# A minibinder for an HK97-family tail protein

The binder covers a surface where strands and helices meet on the target, an HK97-family tail protein from Gammaproteobacteria. Every structure and binding outcome here is a prediction, with no affinity measurement behind it.

Target: MVGLDDMQKQMSNLVDLATEKKKTKAAAMYAVKPMLDEAKSRAPVAEKAYYRYYRGSYRQRKRGNAKSSRQLMIPGKLKEAIKRKSVELDQSVGAAVYVGTAKALFNRKYYPFYWRFLERGTPKMAAKPIFRPTFDAGKYLALQRFKSRYKKYIDAIVKRQKLESLQDDGE

Starting binder: MADPDFTVDASPDRRRPVLALAREVVREFEASDDPDDDDDSRFRILFVADGDLTVVFAFERDRGGRITVRVTVAD

Predicted structure:
Amino acid sequence: MVGLDDMQKQMSNLVDLATEKKKTKAAAMYAVKPMLDEAKSRAPVAEKAYYRYYRGSYRQRKRGNAKSSRQLMIPGKLKEAIKRKSVELDQSVGAAVYVGTAKALFNRKYYPFYWRFLERGTPKMAAKPIFRPTFDAGKYLALQRFKSRYKKYIDAIVKRQKLESLQDDGE
Amino acid sequence: MADPDFTVDASPDRRRPVLALAREVVREFEASDDPDDDDDSRFRILFVADGDLTVVFAFERDRGGRITVRVTVAD
């Protein structure tokens, strides 16, 4: 099927690598926007703040420095903390939808660790998944949106370069 | 503790390069010191320069540290 292979080769012939990566990141950010919005819409908003027990992150437990504590669960903070960002790997670029931090009182960062209990459930609580259904419902649309936006970038570059060529001839 | 568990929605001829990319993504996830990247599942769209692969990852870490990765690939 004519698709990303042909478009990526065309882009590589039109612009330098830095510009190609920039356009790829922008198209990836556009592609994941519906999944960002869906994940935010699935995030529950409790009516009241409440405490939940927290035993540290996986990395803290692995390092042996995890400590048991309670975290105040603040309504709306999970929804606020769901974000997207561009990413760079060794050979690849893209975008991610993830749980980051939200703002708390005095501009402190607040990480809503409880999202993992929602996603998987606990022995005492049925799961209310956010990310698994977002991925399942949105994955093909994200791929389609990337293709469509990447093509628009190619078309715009081609048009600009054609106009620049005509201007050079008219100097 | 355990190797990641991969579920790959891809044609057979794309499976090897997709798994290679998925392992790179897991390595980046494990190596990250970014506090926003702690432990938790993320969605990613990655454009792979070598094969024109664009893949969507969803991966999660359970309490025992096992990573499960779900991958869907563009044509």

Each variant is compared with the parent, the best design so far. All changes are in the binder, and target residues are marked as such.

## The binder's strands and connecting loops

Q: What does R44->K + A49->G + R70->K + V73->L do across strands 2 and 4?

A: The calculation disfavors it, and the parent stays. R70 had rested on target F135 and formed a salt bridge with target D136, while the other three had little contact. The variant has no reliable pose, so its contacts cannot explain the result.

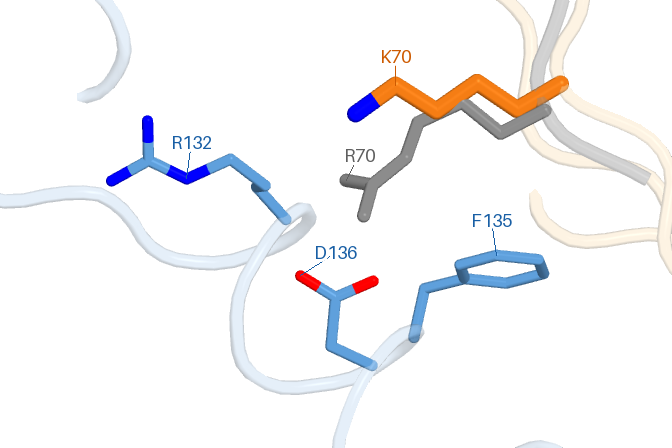
R70->K near target R132, F135 and D136, with the old side chain gray, the new one orange and target residues blue. These views use one predicted model apiece and draw its polar contacts as dashes; the discussion ignores those that don't recur across predictions.

Q: How does the loop change D52->M fare?

A: Computed binding is about the same, so D52 stays. Methionine removes a negative charge beside target D5 but only grazes target D5 and Q8. Relieved repulsion may be offset by lost packing.

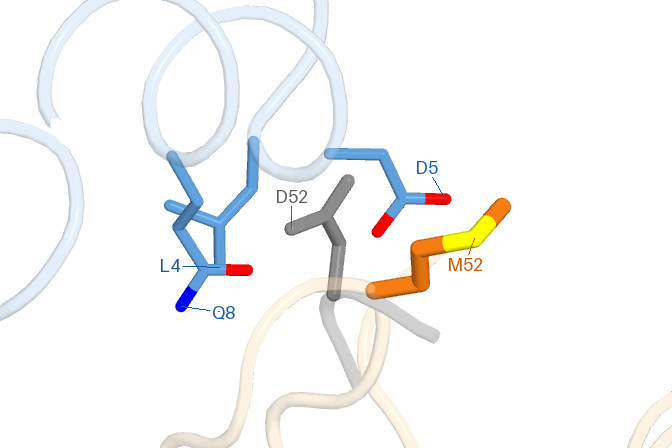
D52->M near target L4, D5 and Q8.

Q: And D36->E, in another loop?

A: The prediction is essentially level, and the change is dropped. Aspartate brushed target G100 and T101, whereas glutamate finds no lasting partner.

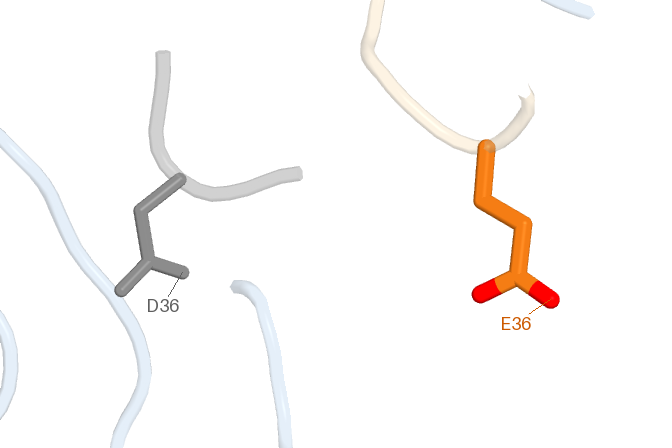
D36->E, with the old binder laid onto the new pose and no target residue close enough to draw.

## The sheet facing the target's helices

Q: What follows from A31->R + S32->K in a loop, together with R70->S + T72->V in strand 4?

A: This is a better predicted binder and becomes the parent. S70 trades the salt bridge to target D136 for a hydrogen bond to target R132. V72 adds target F135 to its contacts with target K139 and Y140, plausibly because a nonpolar side chain suits that ring. R31 and K32 have no steady partners, and the backbone hydrogen bond to target R59 is lost. Elsewhere, binder R14 gains a salt bridge to target D5. No single change can take the credit.

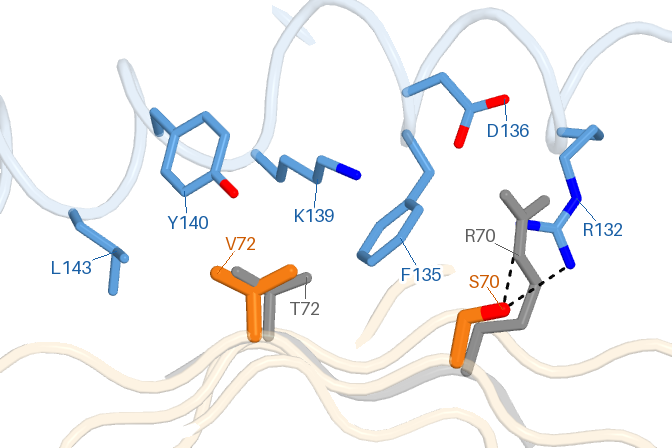
T72->V and R70->S near target R132, F135, K139 and Y140.

Q: What about F57->H in strand 3?

A: Computed binding goes down, and F57 is retained. Both rings only skim target F135. Binder R42 now lies near the like charge of target R120, but the contacts at 57 offer no explanation.

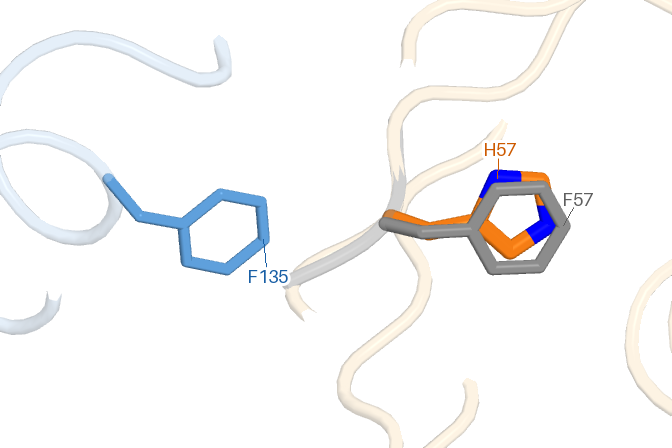
F57->H near target F135.

Q: How does D9->E in strand 1 compare?

A: It comes out ahead in the prediction and is kept. Glutamate preserves the hydrogen bond to target Y140 and adds a salt bridge to target K139, probably through its longer reach.

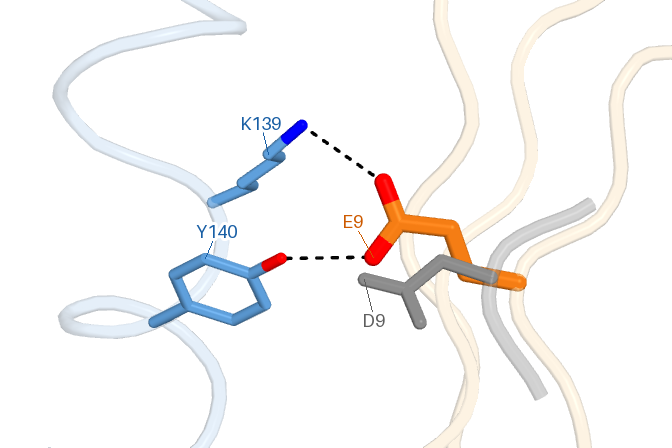
D9->E near target K139 and Y140.

Q: What happens with V73->A in strand 4?

A: The calculation favors it, making it the new parent. Either residue hardly meets target L143, so the effect may be indirect. Binder E9 now leans on target Y140 and gives up its salt bridge to target K139.

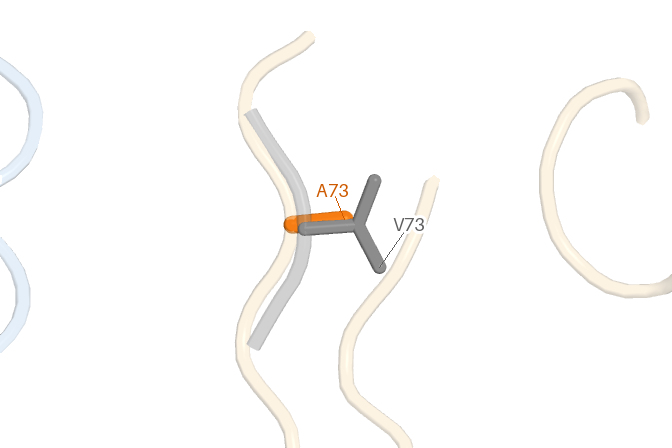
V73->A, with no target residue close enough to draw.

Q: What does R42->Y + F57->Y + E60->T + S70->L do to the loop and sheet?

A: It gives a poorer predicted binder and is set aside. Y42 lies against target W115, abandoning arginine's hydrogen bond to target Y111, while Y57 remains peripheral. T60 loses the salt bridge to target R132, and L70 touches that arginine but cannot hydrogen-bond to it. Leaving target R132 without these polar partners may be part of the cost.

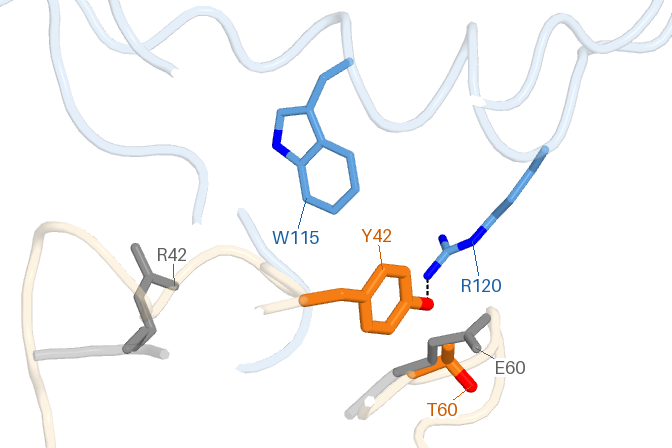
R42->Y and E60->T near target W115 and R120, with the old binder laid onto the new pose.

Q: What if strand 1 reverts, with E9->D?

A: Computed binding barely moves, and E9 stays. Aspartate still hydrogen-bonds to target Y140, though it no longer packs against it. Glutamate's earlier advantage may have depended on the salt bridge that this parent already lacks.

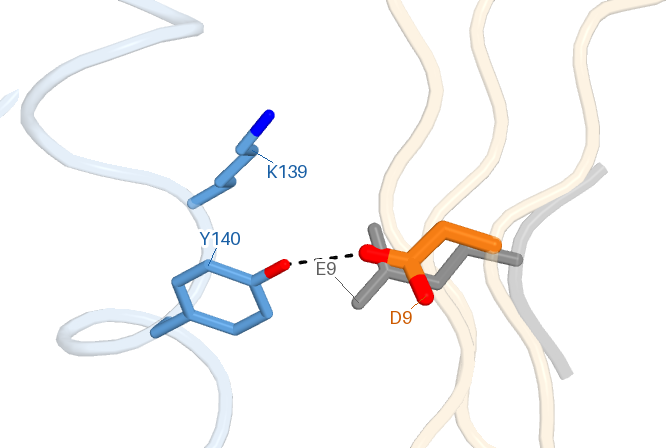
E9->D near target K139 and Y140.

## Strand 2 and the surrounding loops

Q: How does S41->N + R42->K + R44->Y + F57->I fare?

A: The calculation has no clear preference, so the parent stands. N41 reaches target R116, K42 lets go of target Y111, and I57 stays marginal. Y44 meets target Y98, where R44 had contacted target W115 and F131 and paired its backbone with target V97. Gains elsewhere, including a salt bridge from binder E60 to target R120, may compensate.

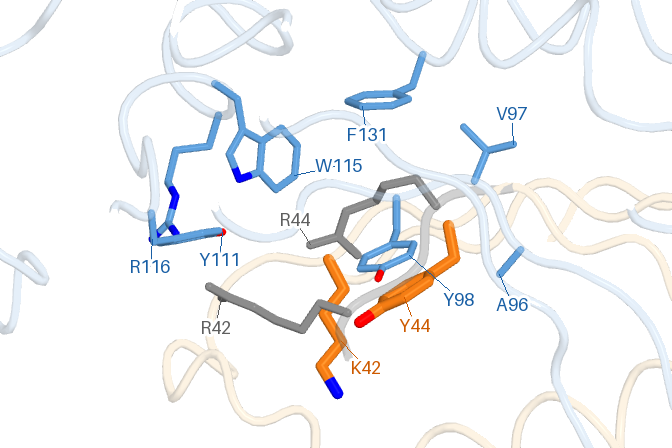
R44->Y and R42->K near target V97, Y98, Y111, W115 and F131.

Q: What comes of E24->A + F43->W + V56->T + A73->L?

A: It falls far behind in the prediction and is discarded. A24 removes a like charge near target D90, and W43 spreads from target A96 onto target V87 and L89, both seemingly helpful. However, T56 puts a hydroxyl in a largely nonpolar patch and loses target L143, while L73 has no stable contact. Binder R14 also loses target D5. The individual effects cannot be separated.

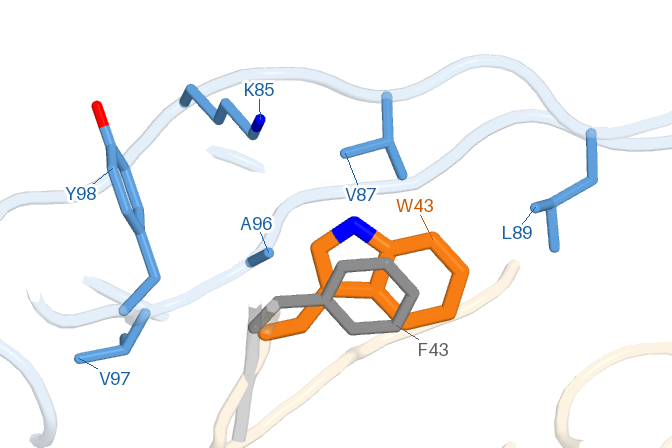
F43->W near target V87, L89 and A96.

Q: And D36->E + F43->M + F47->M + A58->F?

A: Predicted binding holds about steady, and none is carried forward. M47 keeps phenylalanine's contacts with target A28, A31, V32, A142, L143 and F146, suggesting that this pocket accepts another large nonpolar side chain. F58 extends from target F135 to target F131 and R132, but M43 loses target A96, and position 36 remains unengaged.

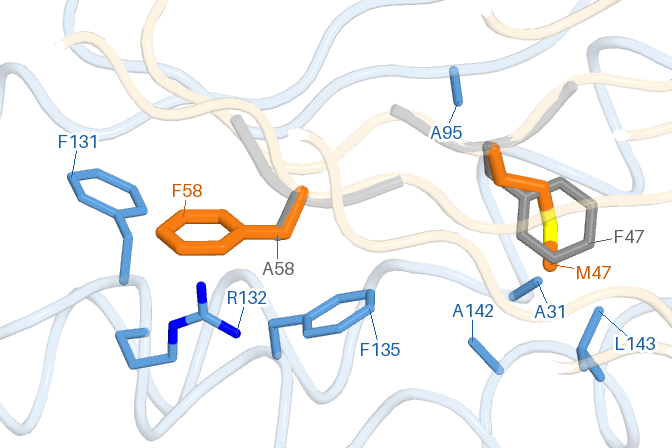
F47->M and A58->F near target A31, F131, F135, A142 and L143.

Q: What does E28->W + F43->Y + F47->D + A74->I do?

A: Computed binding goes down sharply, leaving the parent in place. D47 retains only target F146 from the pocket and loses backbone pairing with target A95. A charge at this oily site is a likely cause, though it is not tested alone. W28 adds target V87, Y43 moves to target F131, and I74 settles on target L143, without rescuing the variant.

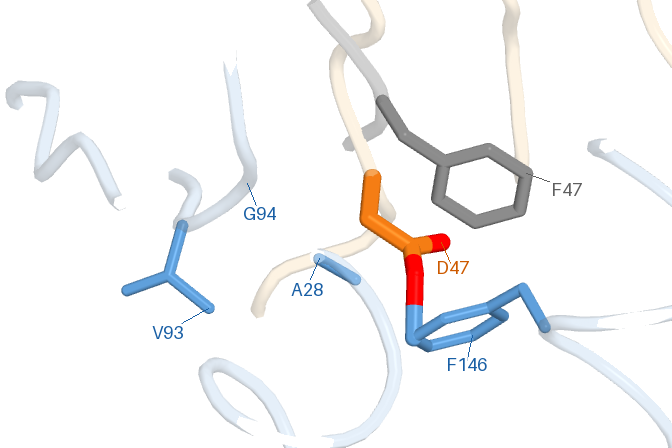
F47->D near target A28, V93, G94 and F146, with the old binder laid onto the new pose.

Q: How does F43->I + I45->L + D52->S + F57->H compare?

A: It is favored by the calculation and becomes the parent. I43 touches target Y98 as well as A96. L45 adds target V97 and F131 to its packing against target M35, T134 and F135. S52 replaces a like-charge encounter with a hydrogen bond to target D5. Binder D40 also gains a salt bridge to target K85. H57, disfavored alone earlier, still just skims target F135 and may simply be carried along.

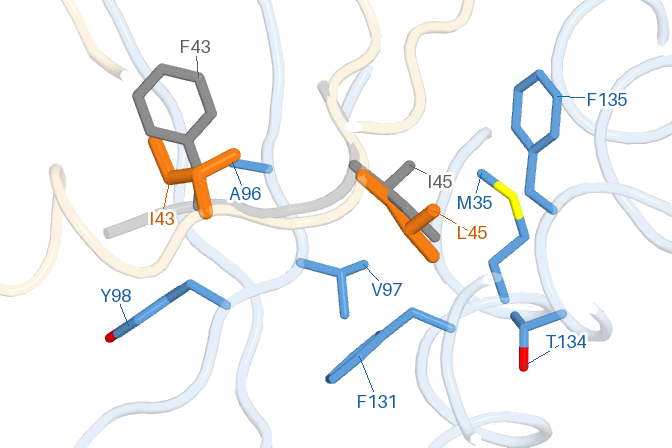
I45->L and F43->I near target M35, A96, V97, Y98, F131 and F135.

Q: What happens with the single reversal I43->F?

A: The result is a much poorer predicted binder, so I43 stays. The ring leaves target A96 and Y98 for target W115, F131 and R132, and the pose shifts. Binder F29, D39 and D40 lose target L89, Y98 and K85, respectively. In this parent, isoleucine appears to suit the alignment better.

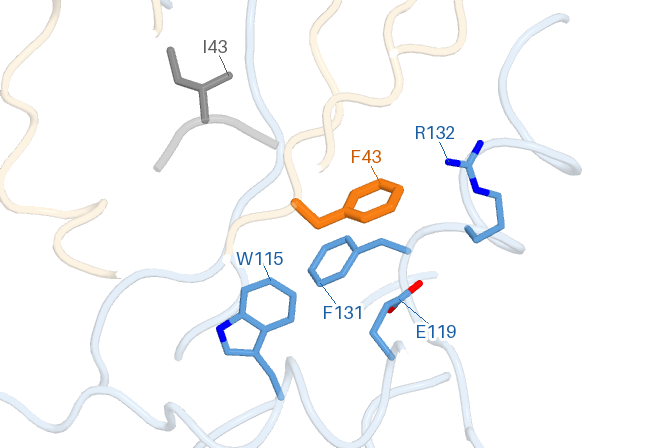
I43->F near target W115, F131 and R132, with the old binder laid onto the new pose.

Q: What about R14->E + D33->E + D50->G + A74->L?

A: The calculation strongly disfavors the set, and it is not kept. The charge reversal at 14 in helix 1 removes the salt bridge to target D5. G50 gives up most contact with target S92 and may loosen strand 2. Position 33 stays unengaged, and L74 packs against target L143. Either loss could contribute.

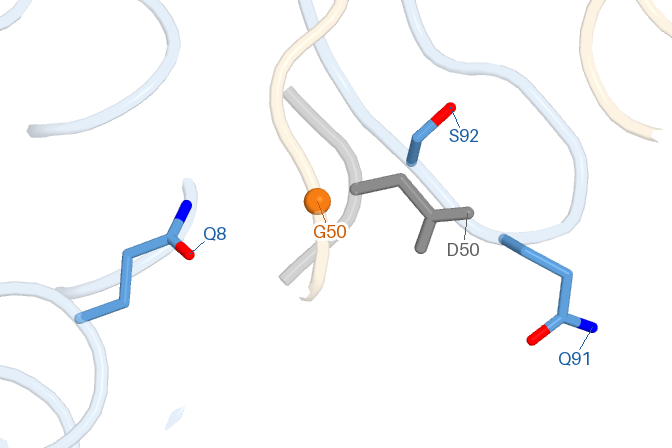
D50->G near target Q8, Q91 and S92.

Q: How does P35->S + R44->I + L45->I + F47->A fare?

A: It comes out behind in the prediction, and the parent stands. S35 loses proline's contact with target Y111, and A47 leaves the pocket. The pose shifts, with I44 taking over much of L45's site and I45 moving onto target A96. This suggests that strand 2 slips out of register, perhaps for lack of a large anchor at 47.

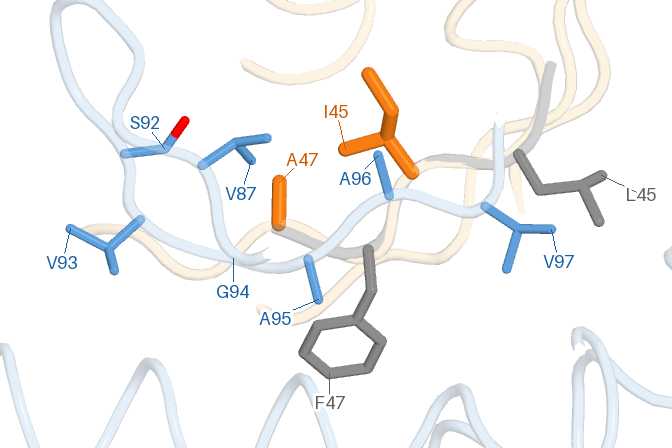
F47->A and L45->I near target V93, G94, A95, A96 and V97.

## The whole interface

The best design is the parent made by F43->I + I45->L + D52->S + F57->H. It is a far better predicted binder than the start, with a confidently modelled interface.

Final binder: MADPDFTVEASPDRRRPVLALAREVVREFERKDDPDDDDDSRIRLLFVADGSLTVVHAFERDRGGRITVSVVAAD

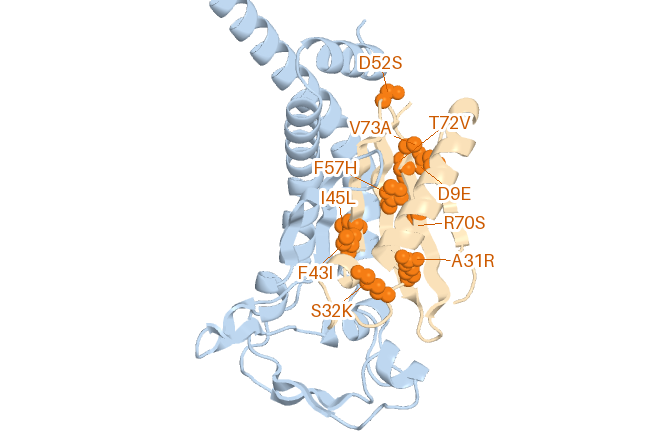
The final complex, with the target pale blue, the binder pale orange and side chains that differ from the start as orange spheres.

The predictions favor a binder whose strand 2 pairs backbone to backbone with target V93, A95 and V97. Large nonpolar side chains carry this interface: leucine at binder 45 against target M35 and F135, and phenylalanine, or possibly methionine, at 47 in the pocket lined by target A31, L143 and F146. Isoleucine suits binder 43, and valines at 56 and 72 cover target F135 and K139.

Around this core, the favored design offers an acid at 9 to target Y140, E60 and S70 to target R132, and R14 and S52 to target D5. Alanine is preferred to valine at 73.

The clearest thing to avoid is phenylalanine at 43 in the final design. Charged or tiny residues at 47, an acid at 14, glycine at 50 and threonine at 56 also appear in disfavored variants, though only alongside other changes.